Scientist: The target is Agaricus bisporus lectin: MSYTIRVTLVNPGAFQNVEKTVWHYANGGTWTEEPNGVFVLRMNGSGTSGTLRFKDSFSGEAFLAAFGVHNYKRWCDIIPDLAENDTGADIHPTYYQSGKRDNMLWQQAANIEKTDAKRVNRISIKYTVAEGNNLAATLTILRL

The starting minibinder is: DDDIKYFKVSYNEDDNSVYVEIVKLKKDDGKPPKISIQFPGGNGKLTEKQLKAILKAAKKFLK

The two are predicted to dock like this:
């Protein structure tokens, strides 16, 4: 069964997407972009996921947002305060293969919120359509 | 250990991005996990930082 997650970027300011990753478990998937800050993850089955890494072009602040379907339920995660050499390519596999973030697959959160360490930005994911195979979420950046 | 390990780098001229696939294939019945990475922009070129990130991921993933 295929899944789609439409991610709408809200209030991104100077944050720009600098990396997209897809974990290819069930015949893989793809990220595509649509106008107005919409990122679409298409997945060819449960167990597939994607991440988006964002970097503020002025401050250099970076975070990773993760979206996927595990055991037929959506999940998400946010990793704030990425170091300069932290990448989605490095972090994404840690959700799998008994990695340190495997628990997030099973929490199957419909929303998550993280405030950066300097308390400048609050980053949130909220699934606005949290059930079925045509999912939708917002990724919101709030300046504090 | 695994039979086939490689990574592929390709250029997508439609959005000027570089795509990287890191592939680990097994001959058992299970589908191998793999990850794909996209770096937007860059006119088909990787920065030194991007190249280092790919190599680090490949080393970690393909063990």
């Amino acid at each position: 069964m295929s899944y789609t997650i439409r991610v709408t970027l809200v209030n991104p300011g100077a944050f720009q997407n600098v990396e997209k990753t897809v974990w290819h478990y069930a015949n893989g998937g793809t990220w595509t972009e649509e106008p107005n800050g919409v990122f679409v993850l298409r997945m060819n089955g449960s167990g597939t996921s994607g991440t988006l890494r964002f970097k503020d072009s002025f401050s250099g602040e970076a975070f990773l947002a993760a979206f996927g379907v595990h055991n037929y339920k959506r999940w998400c995660d946010i990793i704030p305060d990425l170091a300069e050499n932290d990448t989605g390519a490095d972090i994404h596999p840690t959700y799998y293969q008994s990695g340190k973030r495997d628990n997030m697959l099973w929490q199957q959160a419909a929303n998550i919120e993280k405030t950066d360490a300097k308390r400048v930005n609050r980053i949130s994911i909220k699934y606005t359509v949290a059930e079925g195979n045509n999912l939708a979420a917002t990724l919101t950046i709030l300046r504090l | 250990d695994d039979d086939i390990k490689y990574f592929k780098v390709s250029y997508n001229e439609d959005d000027n991005s570089v795509y990287v696939e890191i592939v680990k294939l097994k001959k058992d019945d299970g589908k191998p996990p793999k990850i794909s990475i996209q770096f937007p922009g860059g006119n088909g070129k990787l920065t030194e930082k991007q190249l280092k990130a790919i190599l680090k991921a490949a080393k970690k993933f393909l063990k």

Colleague: All structures and binding changes here are computed predictions, unconfirmed by measurement.

Scientist: What does A57->R do in the binder's helix?

Colleague: The starting design has no reliable docking position, so A57 has no known partner. The predicted effect is negative. The mutant also fails to dock, leaving no contacts to explain why.

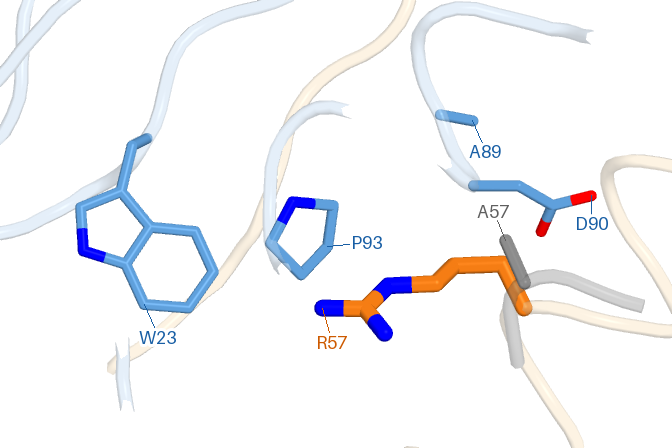
A57->R is shown near target W23, A89, D90 and P93, with the old side chain gray, the new one orange and target residues blue. Each close-up shows one of several predicted models, with close polar atoms joined by dashes; the text goes by what most predictions agree on, which may be fewer bonds.

Scientist: What about I37->Q, Q38->R and F39->Y in the binder's third strand, with F61->Y in the helix?

Colleague: These also lack known partners. The set is predicted to be deleterious. No clear complex emerges, and the starting design remains the incumbent, our best so far.

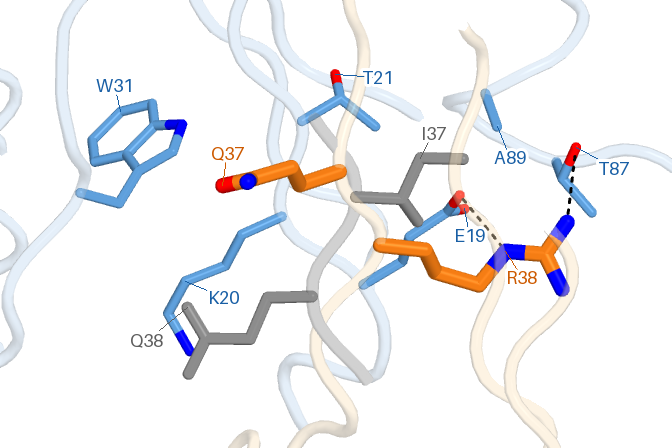
I37->Q and Q38->R are shown near target E19, K20, T21 and A89.

Scientist: And S36->N, in that same undocked strand?

Colleague: It is predicted to be beneficial and is carried forward. The binder now docks, with N36 making a backbone hydrogen bond to target V22, as paired strands do. Serine has the same backbone groups, so that bond doesn't explain the preference for asparagine.

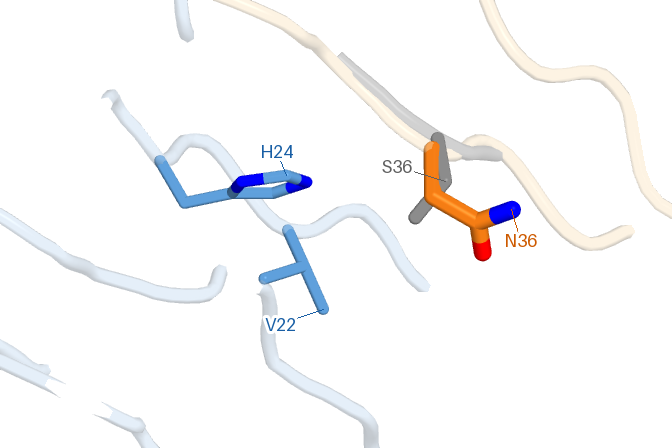
S36->N is shown with target V22 and H24.

Scientist: Next come K34->R and K56->I. What do those lysines touch?

Colleague: K34 rests against target H24 and pairs with its backbone, while K56 forms a salt bridge with target D90. The predicted effect is strongly negative, and the binder no longer docks convincingly. Isoleucine cannot make that bridge, but either change could be responsible.

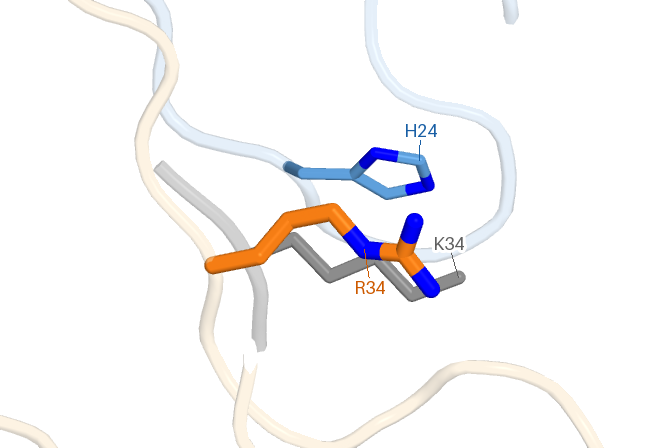
K34->R is shown with target H24.

Scientist: How about P33->I with Q38->E?

Colleague: P33 lies against target W23 and Y25; Q38 touches target K20 and bonds to its backbone. The pair is predicted to be advantageous and joins the incumbent. Those contacts persist, and E38 adds a salt bridge to K20. Binder P32 gains a backbone bond to target A26, and binder D29 and K31 reach target Y25, though P40 and F61 lose some contacts. Matching charges and a more regular strand without proline may both contribute.

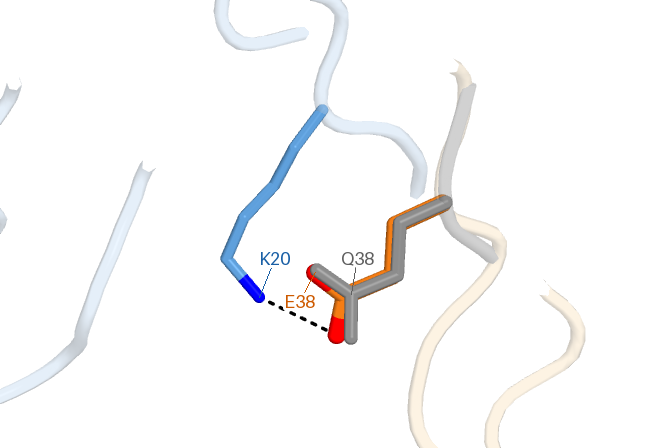
Q38->E is shown with target K20.

Scientist: Suppose we combine D28->G, K31->Y, P40->A and A53->G?

Colleague: D28 is in a loop without a lasting partner. K31 touches target Y25 and A26, P40 target V18, and A53 target T87. The combination is predicted to be highly damaging, with no dependable docking. Added backbone flexibility might contribute, but no single change can be blamed.

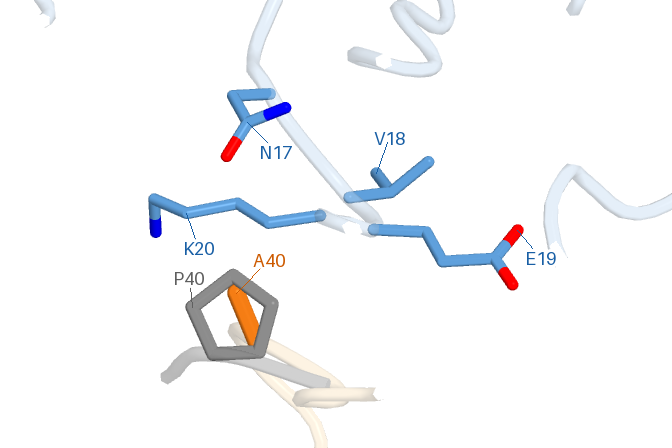
P40->A is shown near target N17, V18, E19 and K20.

Scientist: K49, in the helix, has a salt bridge with target E84. What happens with K49->T?

Colleague: It is predicted to be neutral, so the incumbent stands. Threonine only grazes E84, suggesting the bridge adds little, as is common for charges exposed to water.

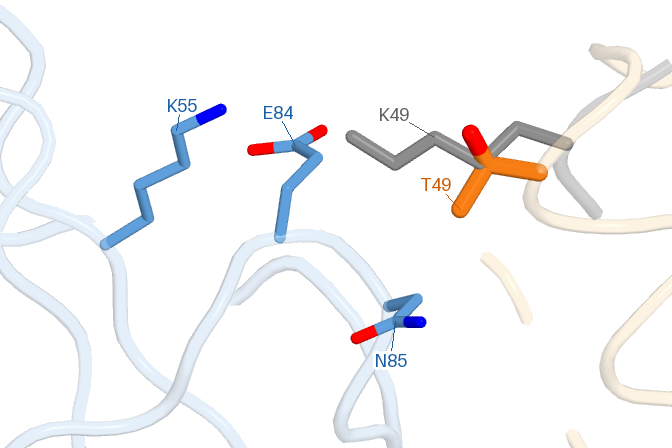
K49->T is shown near target K55, E84 and N85.

Scientist: What of K31->Y, I37->V, F39->R and K49->R?

Colleague: K31 and K49 have the partners just described. I37 nestles against target E19, T21 and A89, and F39 leans on E19. The predicted effect is sharply negative, and the docked arrangement is lost. Shrinking I37 and charging position 39 could weaken the strand's packing, though neither is isolated.

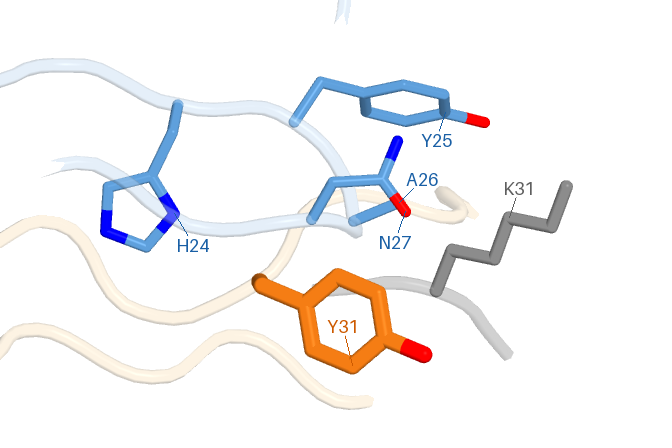
K31->Y is shown near target H24, Y25 and A26, with the mutant overlaid on the earlier design's pose.

Scientist: And I33->Y, K34->S, K49->R and A53->P?

Colleague: On the target, I33 touches W23 and Y25, K34 meets H24, K49 pairs with E84, and A53 contacts T87. This mutant is predicted to be severely deleterious and finds no credible placement. Proline interrupts helical hydrogen bonding, making it one suspect among the four.

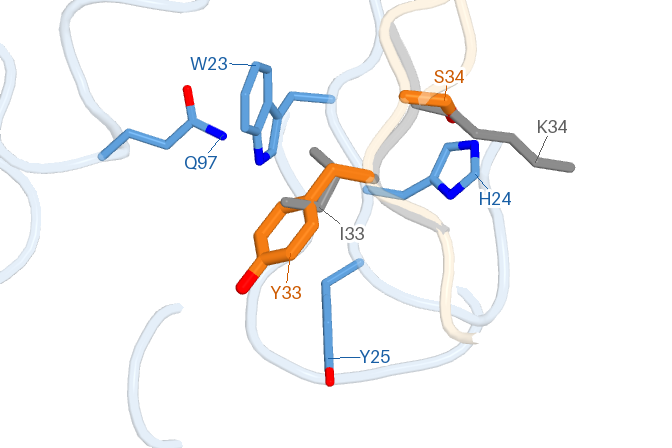
K34->S and I33->Y are shown near target W23, H24 and Y25.

Scientist: A57 now sits against target A89. What does A57->G do?

Colleague: It is predicted to be very damaging, and docking becomes uncertain. Losing one methyl group probably removes a snug contact and loosens the helix. Arginine also fared worse, in the undocked starting design, so a small nonpolar side chain seems suited here.

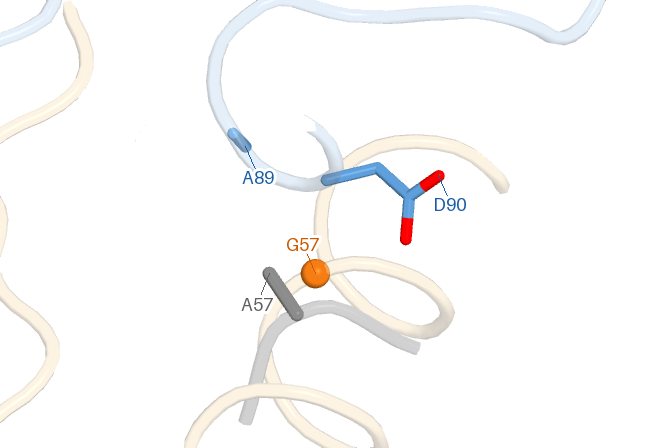
A57->G is shown with target A89 and D90.

Scientist: Take K49->L, A53->G, K60->E and F61->M, all in the helix.

Colleague: On the target, K49 bridges to E84, A53 touches T87, K60 skims D90 and T94, and F61 rests on W23. The predicted effect is positive, and all four are kept. L49 lies against target E84 and N85, while G53 makes only faint contact. E60 reaches target P93, M61 retains W23, and both hydrogen-bond through their backbones to target Q97, which binder K24 also engages. The helix end may be better seated, but the credit is shared.

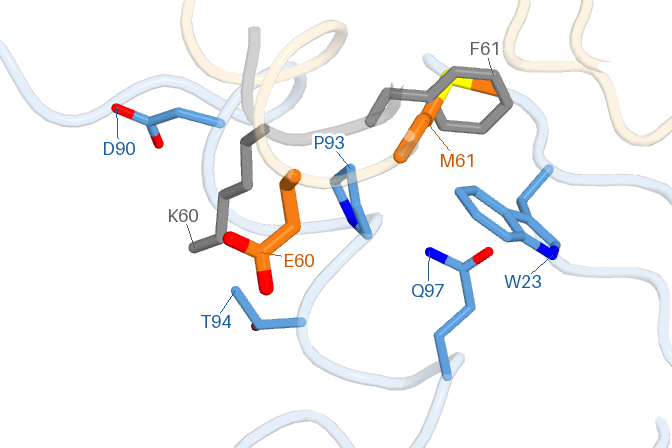
K60->E and F61->M are shown near target W23, P93 and Q97.

Scientist: What follows from I35->L, N36->S, L49->Y and K63->Q?

Colleague: I35 fits against target W23, H92 and P93, and N36 bonds to target V22 and H24. L49 touches target E84 and N85; K63 brushes target Q97. The set is predicted to be tolerated, without gain, so the incumbent stays. L35 adds target A89, S36 keeps both bonds, and Y49 keeps its neighbours. Binder K24, K26 and E60 each lose a contact, so gains and losses may cancel.

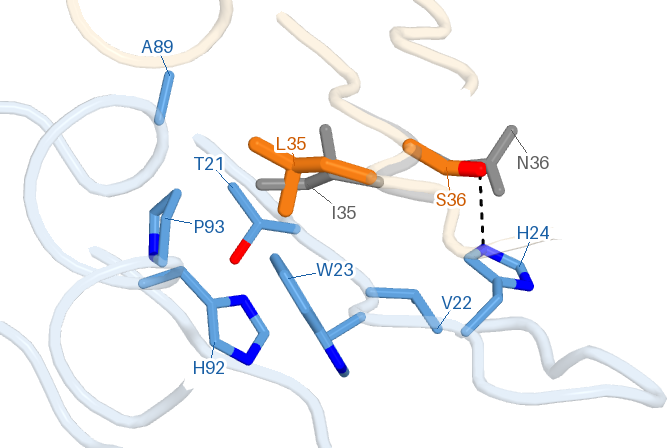
I35->L and N36->S are shown near target V22, W23, H24, A89, H92 and P93.

Scientist: And I35->L paired with E60->L, where E60 touches target P93 and bonds to Q97?

Colleague: This pair is predicted to be beneficial and becomes the incumbent. L35 again extends to target A89, and L60 retains both contacts, although binder K56 loses its salt bridge to target D90. Leucine plausibly suits the nonpolar ring of P93 better than glutamate does, but neither change appears alone.

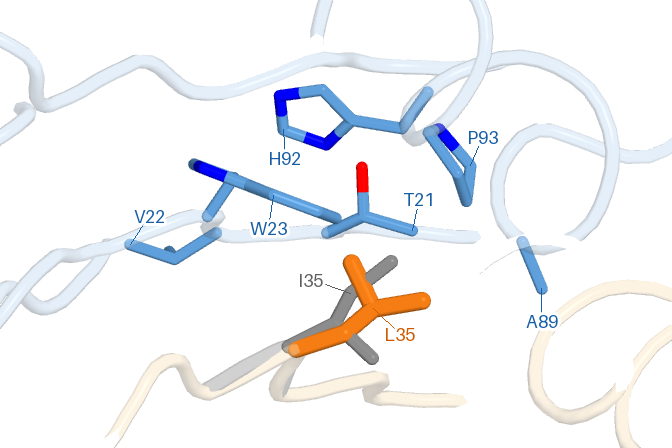
I35->L is shown near target W23, A89, H92 and P93.

Scientist: How do I33->F, N36->V, G53->N and M61->H fare?

Colleague: On the target, I33 spans W23 and Y25, N36 bonds to V22 and H24, G53 hardly reaches T87, A89 and D90, and M61 touches W23. The predicted effect is markedly negative. F33 loses Y25, V36 loses the H24 bond, and H61 trades W23 for P93. N53 meets T87 and the K56 bridge returns, but these apparently cannot offset the losses around the target's aromatic rings.

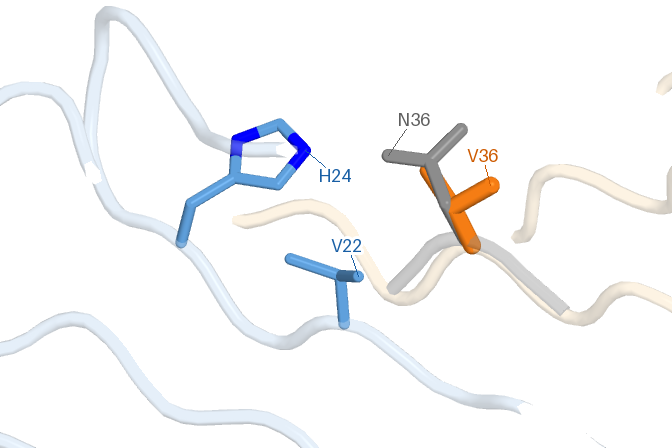
N36->V is shown with target V22 and H24.

Scientist: Consider L35->F with the reversions L49->K, G53->A and M61->F.

Colleague: L35 sits among target W23, A89, H92 and P93, and the others are placed as before. The mutant is predicted to be strongly deleterious. F35 additionally touches target T21 and V22, which may mean crowding rather than a better fit. K49 regains target E84 but approaches the like charge of target K55. A53 touches T87 and F61 keeps W23. The reversions could share the blame.

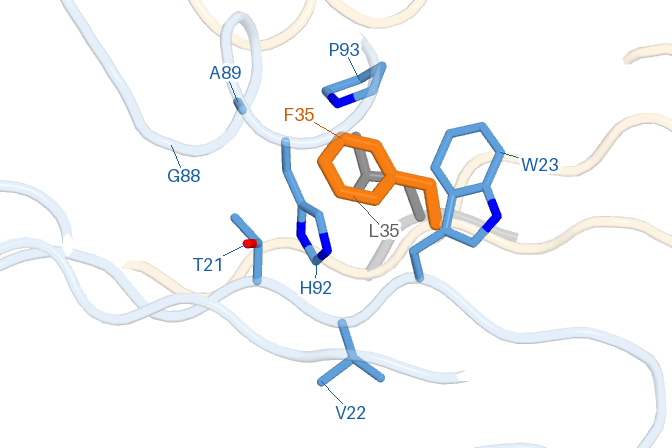
L35->F is shown near target T21, V22, W23, A89, H92 and P93.

Scientist: What about D29->K and L49->T?

Colleague: D29 hydrogen-bonds to target Y25 from a loop, and L49 touches target E84 and N85. The pair is predicted to be neutral and is not adopted. K29 has no lasting partner, and T49 keeps only N85. With small gains and losses elsewhere, both positions look forgiving.

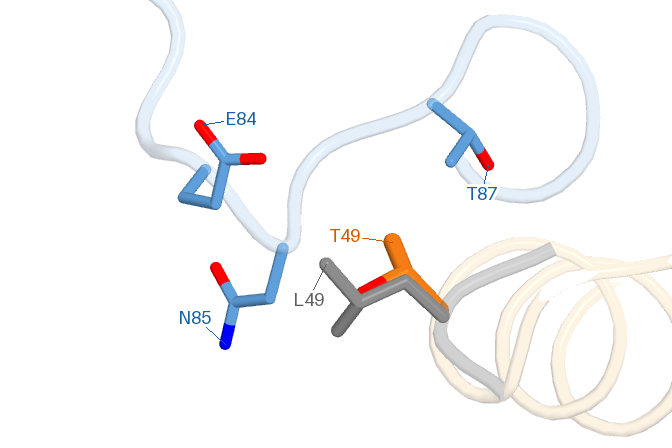
L49->T is shown near target E84, N85 and T87.

Scientist: And I37->Q, E38->R, K56->Y and L60->Q?

Colleague: On the target, I37 contacts E19, T21 and A89, E38 pairs with K20, K56 touches D90, and L60 meets P93 and Q97. These changes are predicted to be highly damaging, leaving no trustworthy complex. Arginine would put a positive charge beside K20, and the glutamines replace nonpolar packing; any of these may matter.

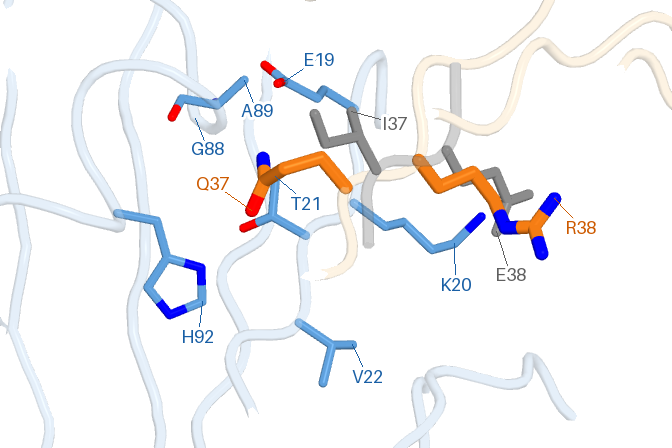
E38->R and I37->Q are shown near target E19, K20, T21 and A89, with the mutant overlaid on the earlier design's pose.

Scientist: Which design is best overall?

Colleague: The incumbent carrying P33->I, I35->L, S36->N, Q38->E, K49->L, A53->G, K60->L and F61->M. It has a confidently modelled interface and is predicted to bind far better than the start: DDDIKYFKVSYNEDDNSVYVEIVKLKKDDGKPIKLNIEFPGGNGKLTELQLKGILKAAKLMLK

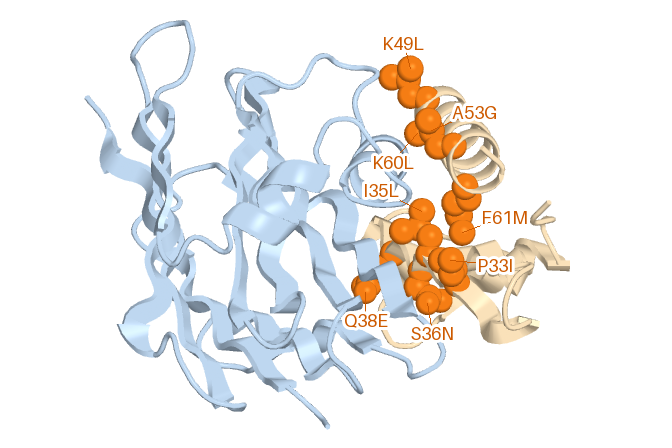
The final complex is shown with the target pale blue, the binder pale orange and side chains that differ from the start as orange spheres.

Scientist: So what does this target want from a binder?

Colleague: The predictions favor a strand that pairs with the target's backbone, through binder positions 32, 34, 36 and 38 opposite target A26, H24, V22 and K20. They favor aliphatic side chains in between: isoleucine at 33 against target W23 and Y25, leucine at 35 among target W23, A89, H92 and P93, and isoleucine at 37 by target T21 and A89. Position 36 suits a small polar group that bonds to target H24, and 38 an acid facing target K20.

In the helix, they favor alanine at 57 against target A89, leucine at 60 on target P93, and methionine at 61 on target W23. Position 49 is permissive, and salt bridges to target E84 and D90 appear dispensable.

The clearest thing to avoid is glycine or arginine at 57. Aromatics at 31, 33 or 35, glutamine at 37, arginine at 38 and proline within the helix are also disfavored, though that evidence comes only from mutants with several changes.